# Binding an actinomycete thioredoxin along its strands and loops

This site on a thioredoxin from Actinomycetota poses a mixed chemical problem. It offers backbone groups that need hydrogen-bond partners, along with nonpolar side chains set among acidic and basic ones. A binder has to cover the nonpolar surface while compensating the polar groups for the water it displaces.

Target sequence: MGLRSIDSPRRRPAPTTAHLTDSAGVTHVLTLEPRTLIVAVKSNCDGCRPFVEDLSIEFSDWRLIVVTRDPKPPEAGHRTVWFAPELMDDLEVVSAPFFVALDGSPLNVVTEGVVFAPEQVAREISEF

Starting minibinder, 68 residues: LKISKDDKIEVISYKKGNIYFKVDGEKYKLEILERIRPVSDDFLDQEEVLKKILNDFPDKIKLTKIKN

Folding the sequences together gives this model.
Amino acid sequence: MGLRSIDSPRRRPAPTTAHLTDSAGVTHVLTLEPRTLIVAVKSNCDGCRPFVEDLSIEFSDWRLIVVTRDPKPPEAGHRTVWFAPELMDDLEVVSAPFFVALDGSPLNVVTEGVVFAPEQVAREISEF
Amino acid sequence: LKISKDDKIEVISYKKGNIYFKVDGEKYKLEILERIRPVSDDFLDQEEVLKKILNDFPDKIKLTKIKN
Repeated sequence: MGLRSIDSPRRRPAPTTAHLTDSAGVTHVLTLEPRTLIVAVKSNCDGCRPFVEDLSIEFSDWRLIVVTRDPKPPEAGHRTVWFAPELMDDLEVVSAPFFVALDGSPLNVVTEGVVFAPEQVAREISEF
Repeated sequence: LKISKDDKIEVISYKKGNIYFKVDGEKYKLEILERIRPVSDDFLDQEEVLKKILNDFPDKIKLTKIKN
């Protein structure tokens, strides 16, 4: 398997709902809305740390949802990290840190990619 | 630059669109010229992604070795 370059705008359907499980093991069903920014993280990931630990990080008018495939997300006290393997499968996310920007009606993926810092995410979504 | 499976890459920082990293005691500055999506059956951590970028995308990056 390998890497694929994303050279042009890609519009692909987004899931409309997500099952998000908190650190207590409680699963919440969320309707995904326009201008939602999903960031995938994992444990033992230095590039992921700002997304989890720095509560001052904001992305303007985008709603940030931080997700992981780790079965035991970090506890409250930092930014909430949701266990959401099905959402990550639906979005075809196989690395961290990775971002997916959802917008439009019907909801679609407007931009996405591998990132190494929150500043990079902000730059990538600034034109949407 | 070719990176073996056993090499250890240490990401130092991200500044002004450049990724700074170290491997085998040598420092590099990396600019990735295109957005990239992994295609893998396995979940890849940041080091694995960086290795694949360096090995598989040499013509889609700008890589500079940093002296000292």

None of these binders has been made or assayed, so all structures and binding effects are predictions. The starting binder's fourth strand, residues 36 to 39, pairs with the backbone of target Gly2, Arg4 and Val114, and the following loop lies against target Val94 to Ala96. Each mutant is built on and compared with the template, the best design so far.

## The fourth strand and its flanks

The first mutant has glutamine in place of Ile32, which rests on target Phe116, and phenylalanine in place of Ile36, which touches target Leu3. Relative to the starting template, it is predicted to bind better, and both mutations are kept. Gln32 hydrogen-bonds to target Gln120, while Phe36 spans target Leu3 and Ser5 and retains the backbone bond to Val114. Either the polar bond or the broader ring could be responsible.

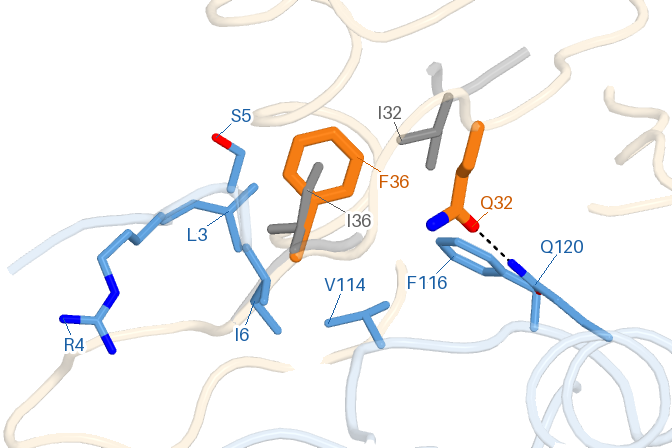
Glutamine in place of Ile32 and phenylalanine in place of Ile36 (old side chains gray, new orange), with target Leu3, Ser5, Phe116 and Gln120 in blue. Each close-up shows one of several predicted models, with close polar atoms joined by dashes; the discussion ignores those that don't recur across predictions.

Lysine goes in place of loop residue Arg35, which touches target Ile6 and Glu124 and hydrogen-bonds to Thr111 and the Glu112 backbone. The predicted outcome is a gain of affinity, and Lys35 joins the template. Lysine gives up those two bonds, so its own contacts do not explain the gain. New backbone bonds from binder Leu44 and Gln46 to target Ala96 may contribute.

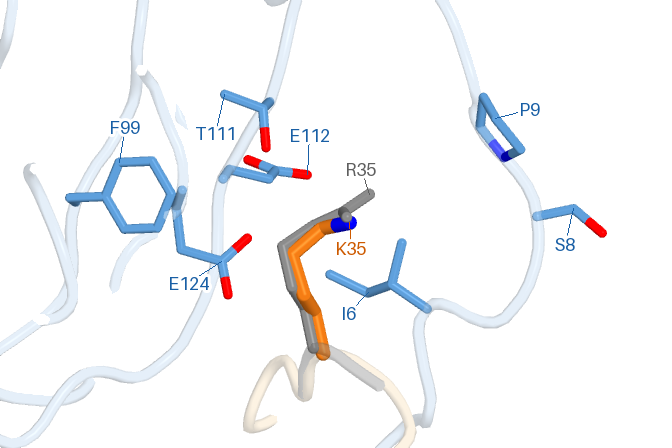
Lysine in place of Arg35, near target Ile6, Thr111, Glu112 and Glu124.

Tryptophan in place of Phe36, over target Leu3 and Ser5, comes with arginine in place of Phe43, a loop residue nestled among target Lys42, Arg69, Met88 and Val94 to Ala96. Once these mutations are made, the modelled interaction is severely undermined. Trp36 keeps its neighbors, but Arg43 loses the ring's packing and sits near target Arg69. That meeting of like charges makes position 43 the likelier cause.

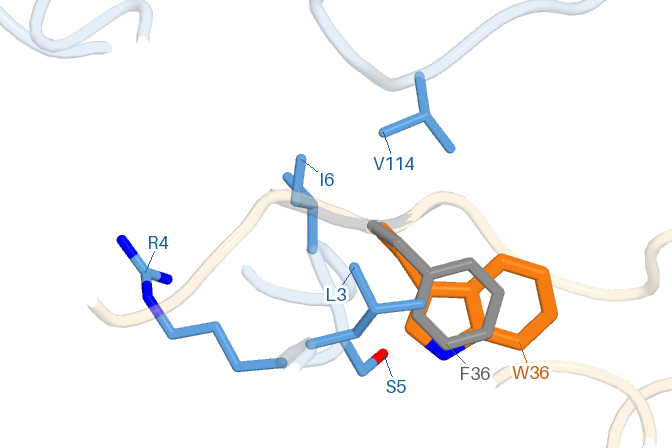
Tryptophan in place of Phe36, beside target Leu3, Arg4 and Ser5.

Leucine in place of Glu34, a loop residue hydrogen-bonded to target Ser5, accompanies alanine in place of Arg37, which forms a salt bridge with target Glu112 and bonds to the Leu91 and Glu92 backbone. The takeaway is that predicted binding deteriorates sharply. Leu34 finds no steady partner, and Ala37 keeps its strand pairing but cannot reach arginine's polar partners, plausibly the greater loss.

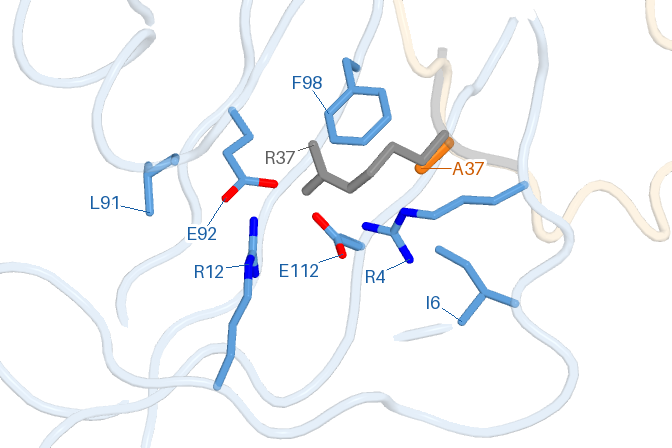
Alanine in place of Arg37, with target Leu91, Glu92, Phe98 and Glu112.

Proline goes in place of Phe36, the backbone partner of target Val114, and glutamate in place of helix residue Lys52, which touches target Met1 and Leu3. Relative to the template, this mutant is expected to bind far worse. Glu52 lies against target Gly2 and Leu3, while Pro36 only grazes the target. Backbone bonds to target Val114 and Ile6 disappear, consistent with proline's rigid ring and missing amide hydrogen disrupting the strand.

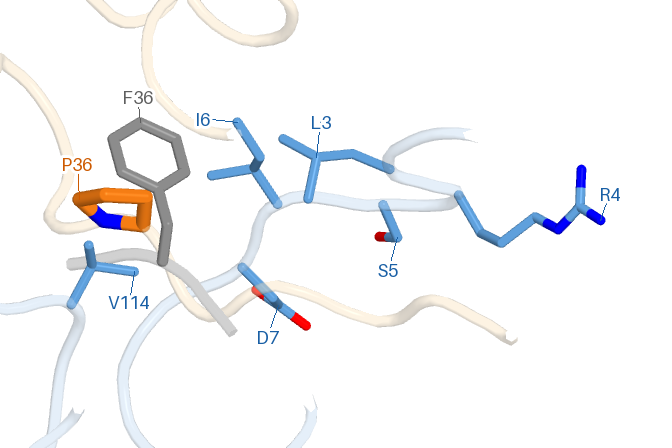
Proline in place of Phe36, near target Leu3, Ile6 and Val114.

## The periphery and the strand register

Leucine goes in place of Ile66, a loop residue without a lasting target contact. The predicted outcome is no appreciable change in affinity, and the template keeps isoleucine. Leu66 also stays clear of the target, which probably explains the indifference.

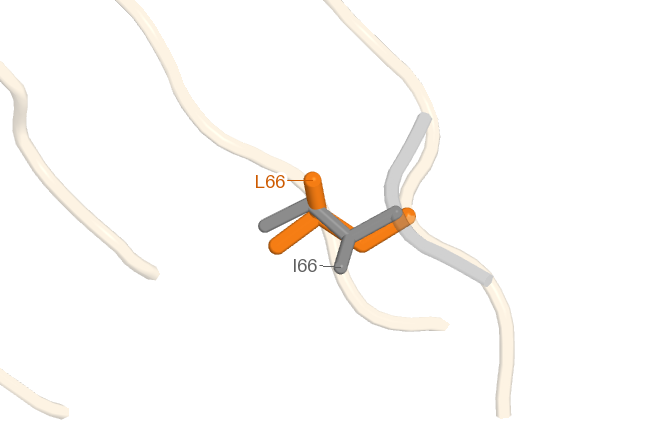
Leucine in place of Ile66, with no target residue near enough to draw.

Lysine goes in place of Glu10, which has no steady target partner from its position on the first strand. Once this mutation is made, the computed interaction is essentially preserved, and the template is unchanged. Lys10 forms a salt bridge with target Asp46, but such pairs may barely repay the cost of shedding water.

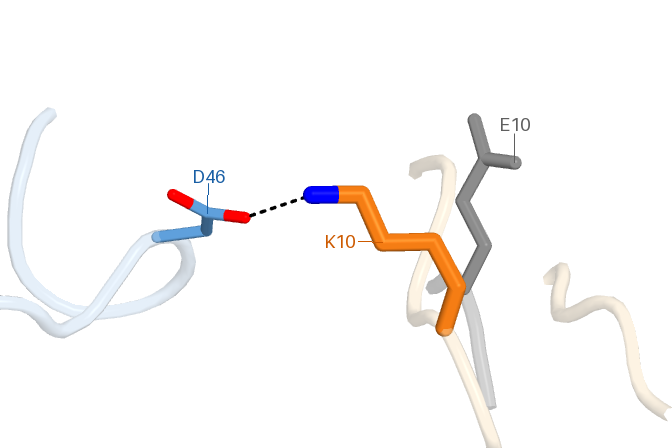
Lysine in place of Glu10, with target Asp46.

Isoleucine in place of Phe36, over target Leu3 and Ser5, is paired with leucine in place of Pro38, which fits among target Leu3, Ser95, Phe98 and Val114. The takeaway is that expected binding deteriorates greatly. Leu38 takes over the former contacts of position 36, including the bond to target Val114, while the Ile36 backbone bonds to target Glu124. The strand appears to slip out of register.

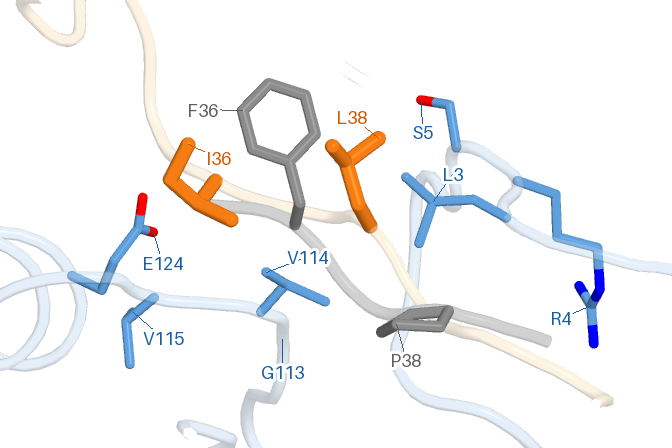
Leucine in place of Pro38 and isoleucine in place of Phe36, with the old binder overlaid on the new pose, near target Leu3, Val114 and Glu124.

## The helix and the central contacts

Lysine in place of the unengaged Glu10 returns with leucine in place of Lys52, which touches target Leu3 and bonds to the Met1 backbone. Relative to the template, this mutant is predicted to bind better, and both mutations are carried forward. Lys10 again pairs with target Asp46, and Leu52 covers target Gly2 and Leu3. Since Lys10 alone makes little difference, the gain probably depends on leucine, a good match for that nonpolar surface.

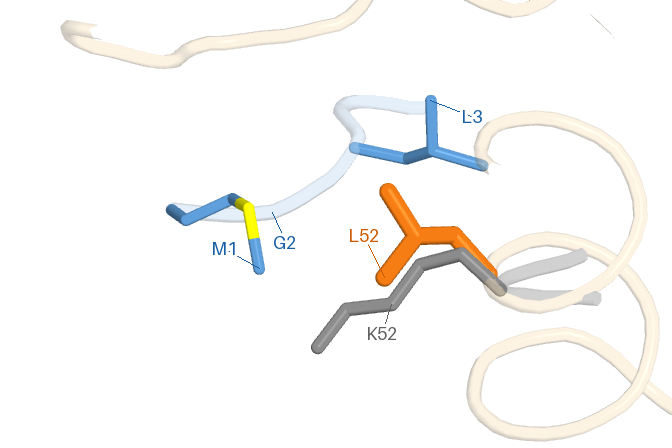
Leucine in place of Lys52, beside target Met1, Gly2 and Leu3.

Isoleucine goes in place of first-strand Tyr14, which leans on target Ala117, Glu119 and Gln120, and phenylalanine in place of Arg37, the partner of target Glu112. The predicted outcome is a loss of affinity. Ile14 meets target Asp46 and Phe116 instead, and binder Lys10 loses its salt bridge. Phe37 still covers target Ile6 and Phe98, but a ring probably cannot make up for arginine's polar bonds.

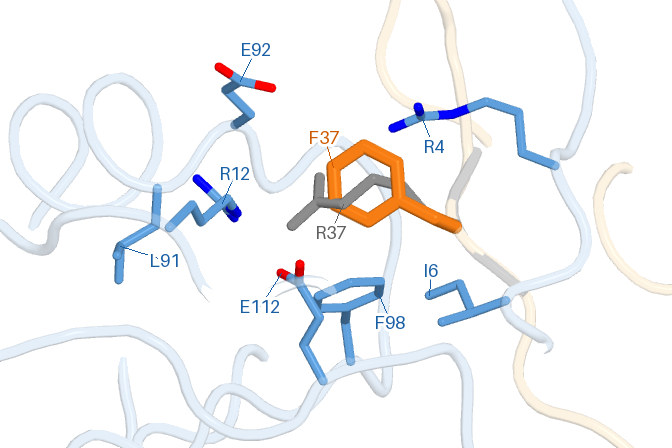
Phenylalanine in place of Arg37, with target Ile6, Phe98 and Glu112.

Asparagine goes in place of Phe43, whose ring contacts target Lys42, Arg69, Met88 and Val94 to Ala96. Once this mutation is made, the predicted interaction is undermined. Asn43 makes backbone bonds to target Lys42 and Val94 but loses the packing, suggesting that this pocket needs nonpolar bulk.

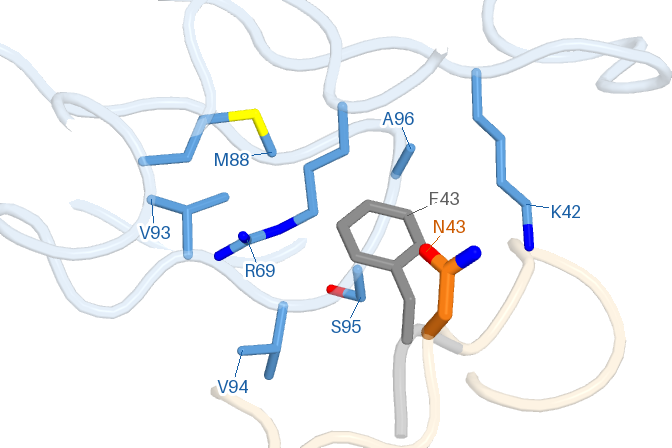
Asparagine in place of Phe43, among target Lys42, Arg69, Met88 and Val94.

Leucine in place of Phe36 and tryptophan in place of loop residue Phe57 alter two rings that both touch target Leu3 and Ser5. The takeaway is that modelled binding deteriorates. Trp57 keeps the old contacts, whereas Leu36 retains only its backbone bond to target Val114, so position 36 is the more likely source.

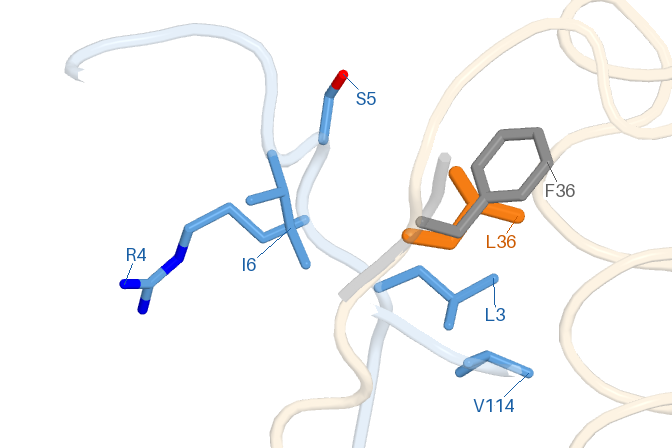
Leucine in place of Phe36, near target Leu3, Ser5 and Val114.

Isoleucine in place of Phe36, over target Leu3 and Ser5, now accompanies glutamine in place of Arg37, which bonds to target Leu91, Glu92 and Glu112. Relative to the template, the mutant is expected to bind worse. Ile36 no longer reaches target Ser5, and of those three polar partners the neutral Gln37 keeps only Glu92. Both losses may matter.

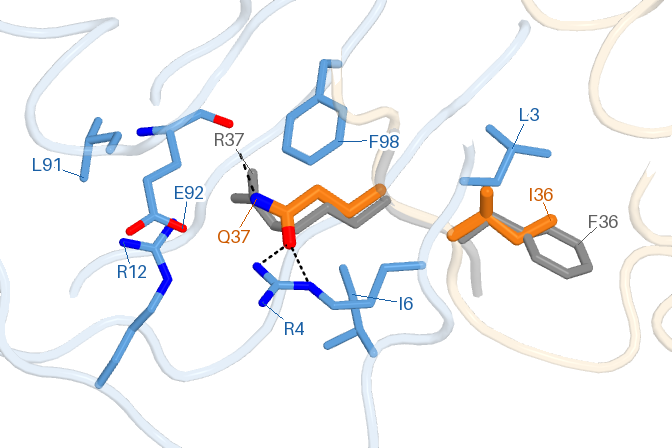
Glutamine in place of Arg37 and isoleucine in place of Phe36, with target Leu3, Leu91 and Glu92.

Tyrosine goes in place of Lys10 and methionine in place of Arg37, the respective charge partners of target Asp46 and Glu112. The predicted outcome is a loss of affinity. Tyr10 has no stable contact, and Met37 lies along target Ile6, Glu92 and Phe98 without arginine's side-chain bonds. Length alone seems insufficient here, although neither mutation is isolated.

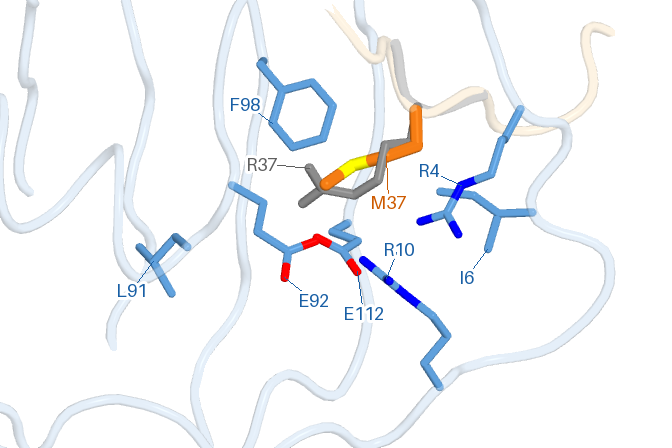
Methionine in place of Arg37, near target Ile6, Glu92, Phe98 and Glu112.

## The loops on either side of the fourth strand

Leucine in place of Ser40, which touches target Met1, comes with methionine in place of Leu52, on target Gly2 and Leu3. Once both mutations are made, the computed interaction is badly undermined. Leu40 shifts to target Gly2 and Met52 keeps the same neighbors. The contacts do not account for so large a loss.

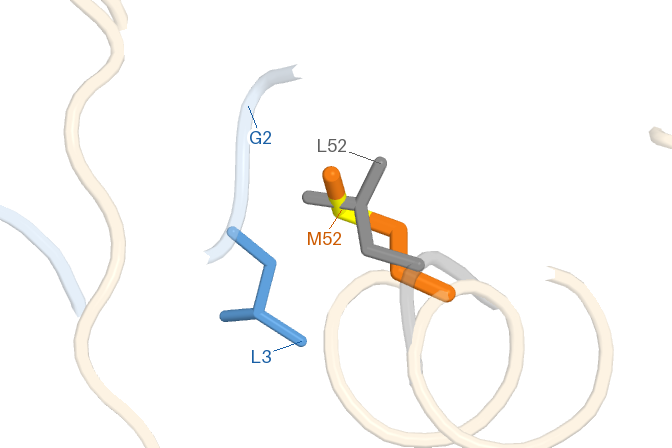
Methionine in place of Leu52, beside target Gly2 and Leu3.

Aspartate goes in place of Leu44, which touches target Met1 and pairs with the Val94 and Ala96 backbone. The takeaway is that predicted binding deteriorates steeply. Asp44 keeps all these contacts, so the penalty may come from partly burying a charge with no partner.

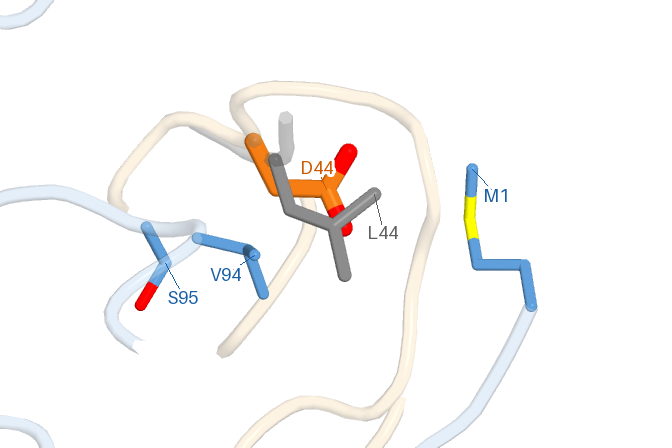
Aspartate in place of Leu44, with target Met1, Val94 and Ser95.

Tyrosine goes in place of Lys35, against target Ile6, Glu112 and Glu124, and valine in place of Phe43, in the pocket by target Met88. Relative to the template, this mutant is predicted to bind much worse. Tyr35 lies along target Ile6 to Pro9 and bonds to Glu124, while binder Phe36 loses its bond to target Val114. Val43 misses target Arg69, Met88 and Ala96, and may underfill the pocket.

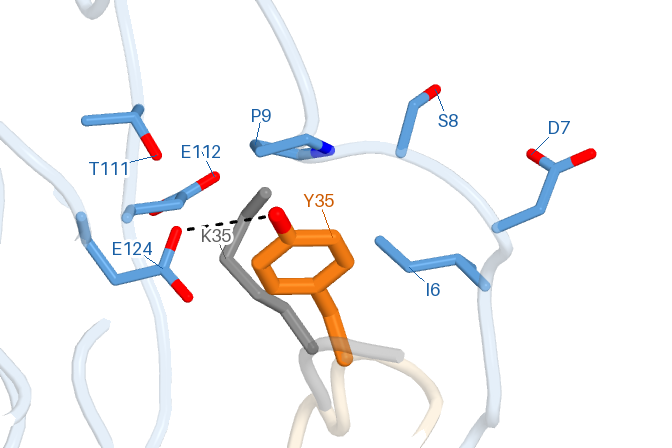
Tyrosine in place of Lys35, near target Ile6, Asp7, Ser8, Pro9 and Glu124.

Tyrosine in place of Lys35, the neighbor of target Ile6, Glu112 and Glu124, next appears alone. The predicted outcome is no real change in affinity, and lysine stays. Tyr35 keeps the backbone bond to target Ile6 and rests against Phe99, Gly113 and Glu124. This tolerance points to Val43, alone or in combination, as the cause of the preceding loss.

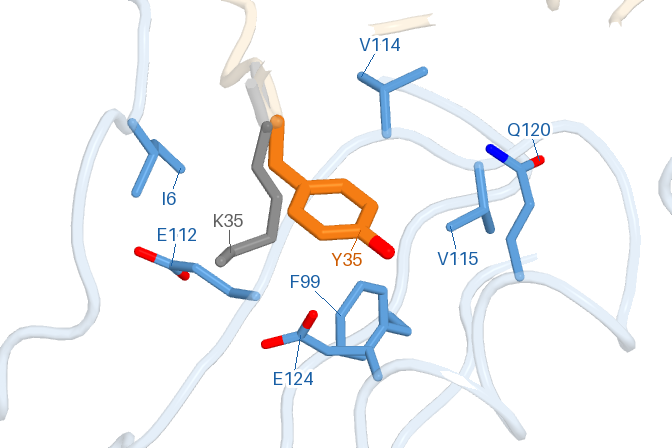
Tyrosine in place of Lys35, with target Ile6, Phe99 and Glu124.

Serine goes in place of binder Asp7, a loop residue with no steady target contact, and alanine in place of Glu34, which bonds to target Ser5 and sits near the target's own Asp7. Once these mutations are made, the modelled interaction is strengthened, and both are kept. Ser7 remains unengaged, and Ala34 only brushes target Ser5. Relief of repulsion between acids is a plausible reason, though neither mutation is tested alone.

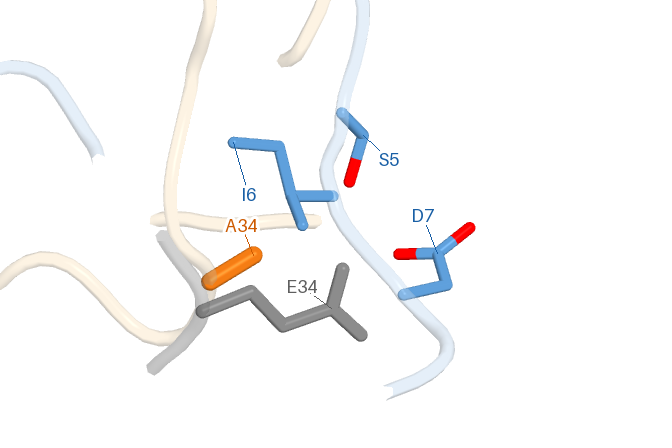
Alanine in place of Glu34, beside target Ser5, Ile6 and Asp7.

## The whole interface

This last template is the best design overall and is predicted to bind far better than the start. It carries Ser7, Lys10, Gln32, Ala34, Lys35, Phe36 and Leu52.

Final sequence: LKISKDSKIKVISYKKGNIYFKVDGEKYKLEQLAKFRPVSDDFLDQEEVLKLILNDFPDKIKLTKIKN

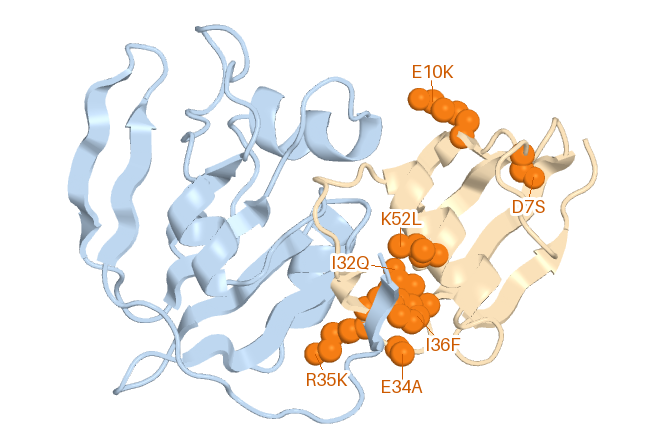
The final complex, with the target pale blue, the binder pale orange and side chains that differ from the start as orange spheres.

The predictions favor a binder whose residues 35 to 39 pair in register with target Gly2, Arg4, Ile6 and Val114. Within that stretch they favor phenylalanine at 36 over target Leu3 and Ser5, proline at 38, and arginine at 37 for target Glu112 and the Leu91 and Glu92 backbone, although this evidence comes from paired mutations. Single mutations support a large nonpolar ring at binder position 43 and an uncharged, nonpolar leucine at 44.

Around that core, the favored binder has leucine at 52 against target Leu3, glutamine at 32 facing target Gln120, and a small neutral residue at 34. Position 35 accepts lysine or tyrosine. The predictions argue against proline or aliphatic side chains at 36, neutral replacements at 37, small or positively charged residues at 43, and an acid at 44.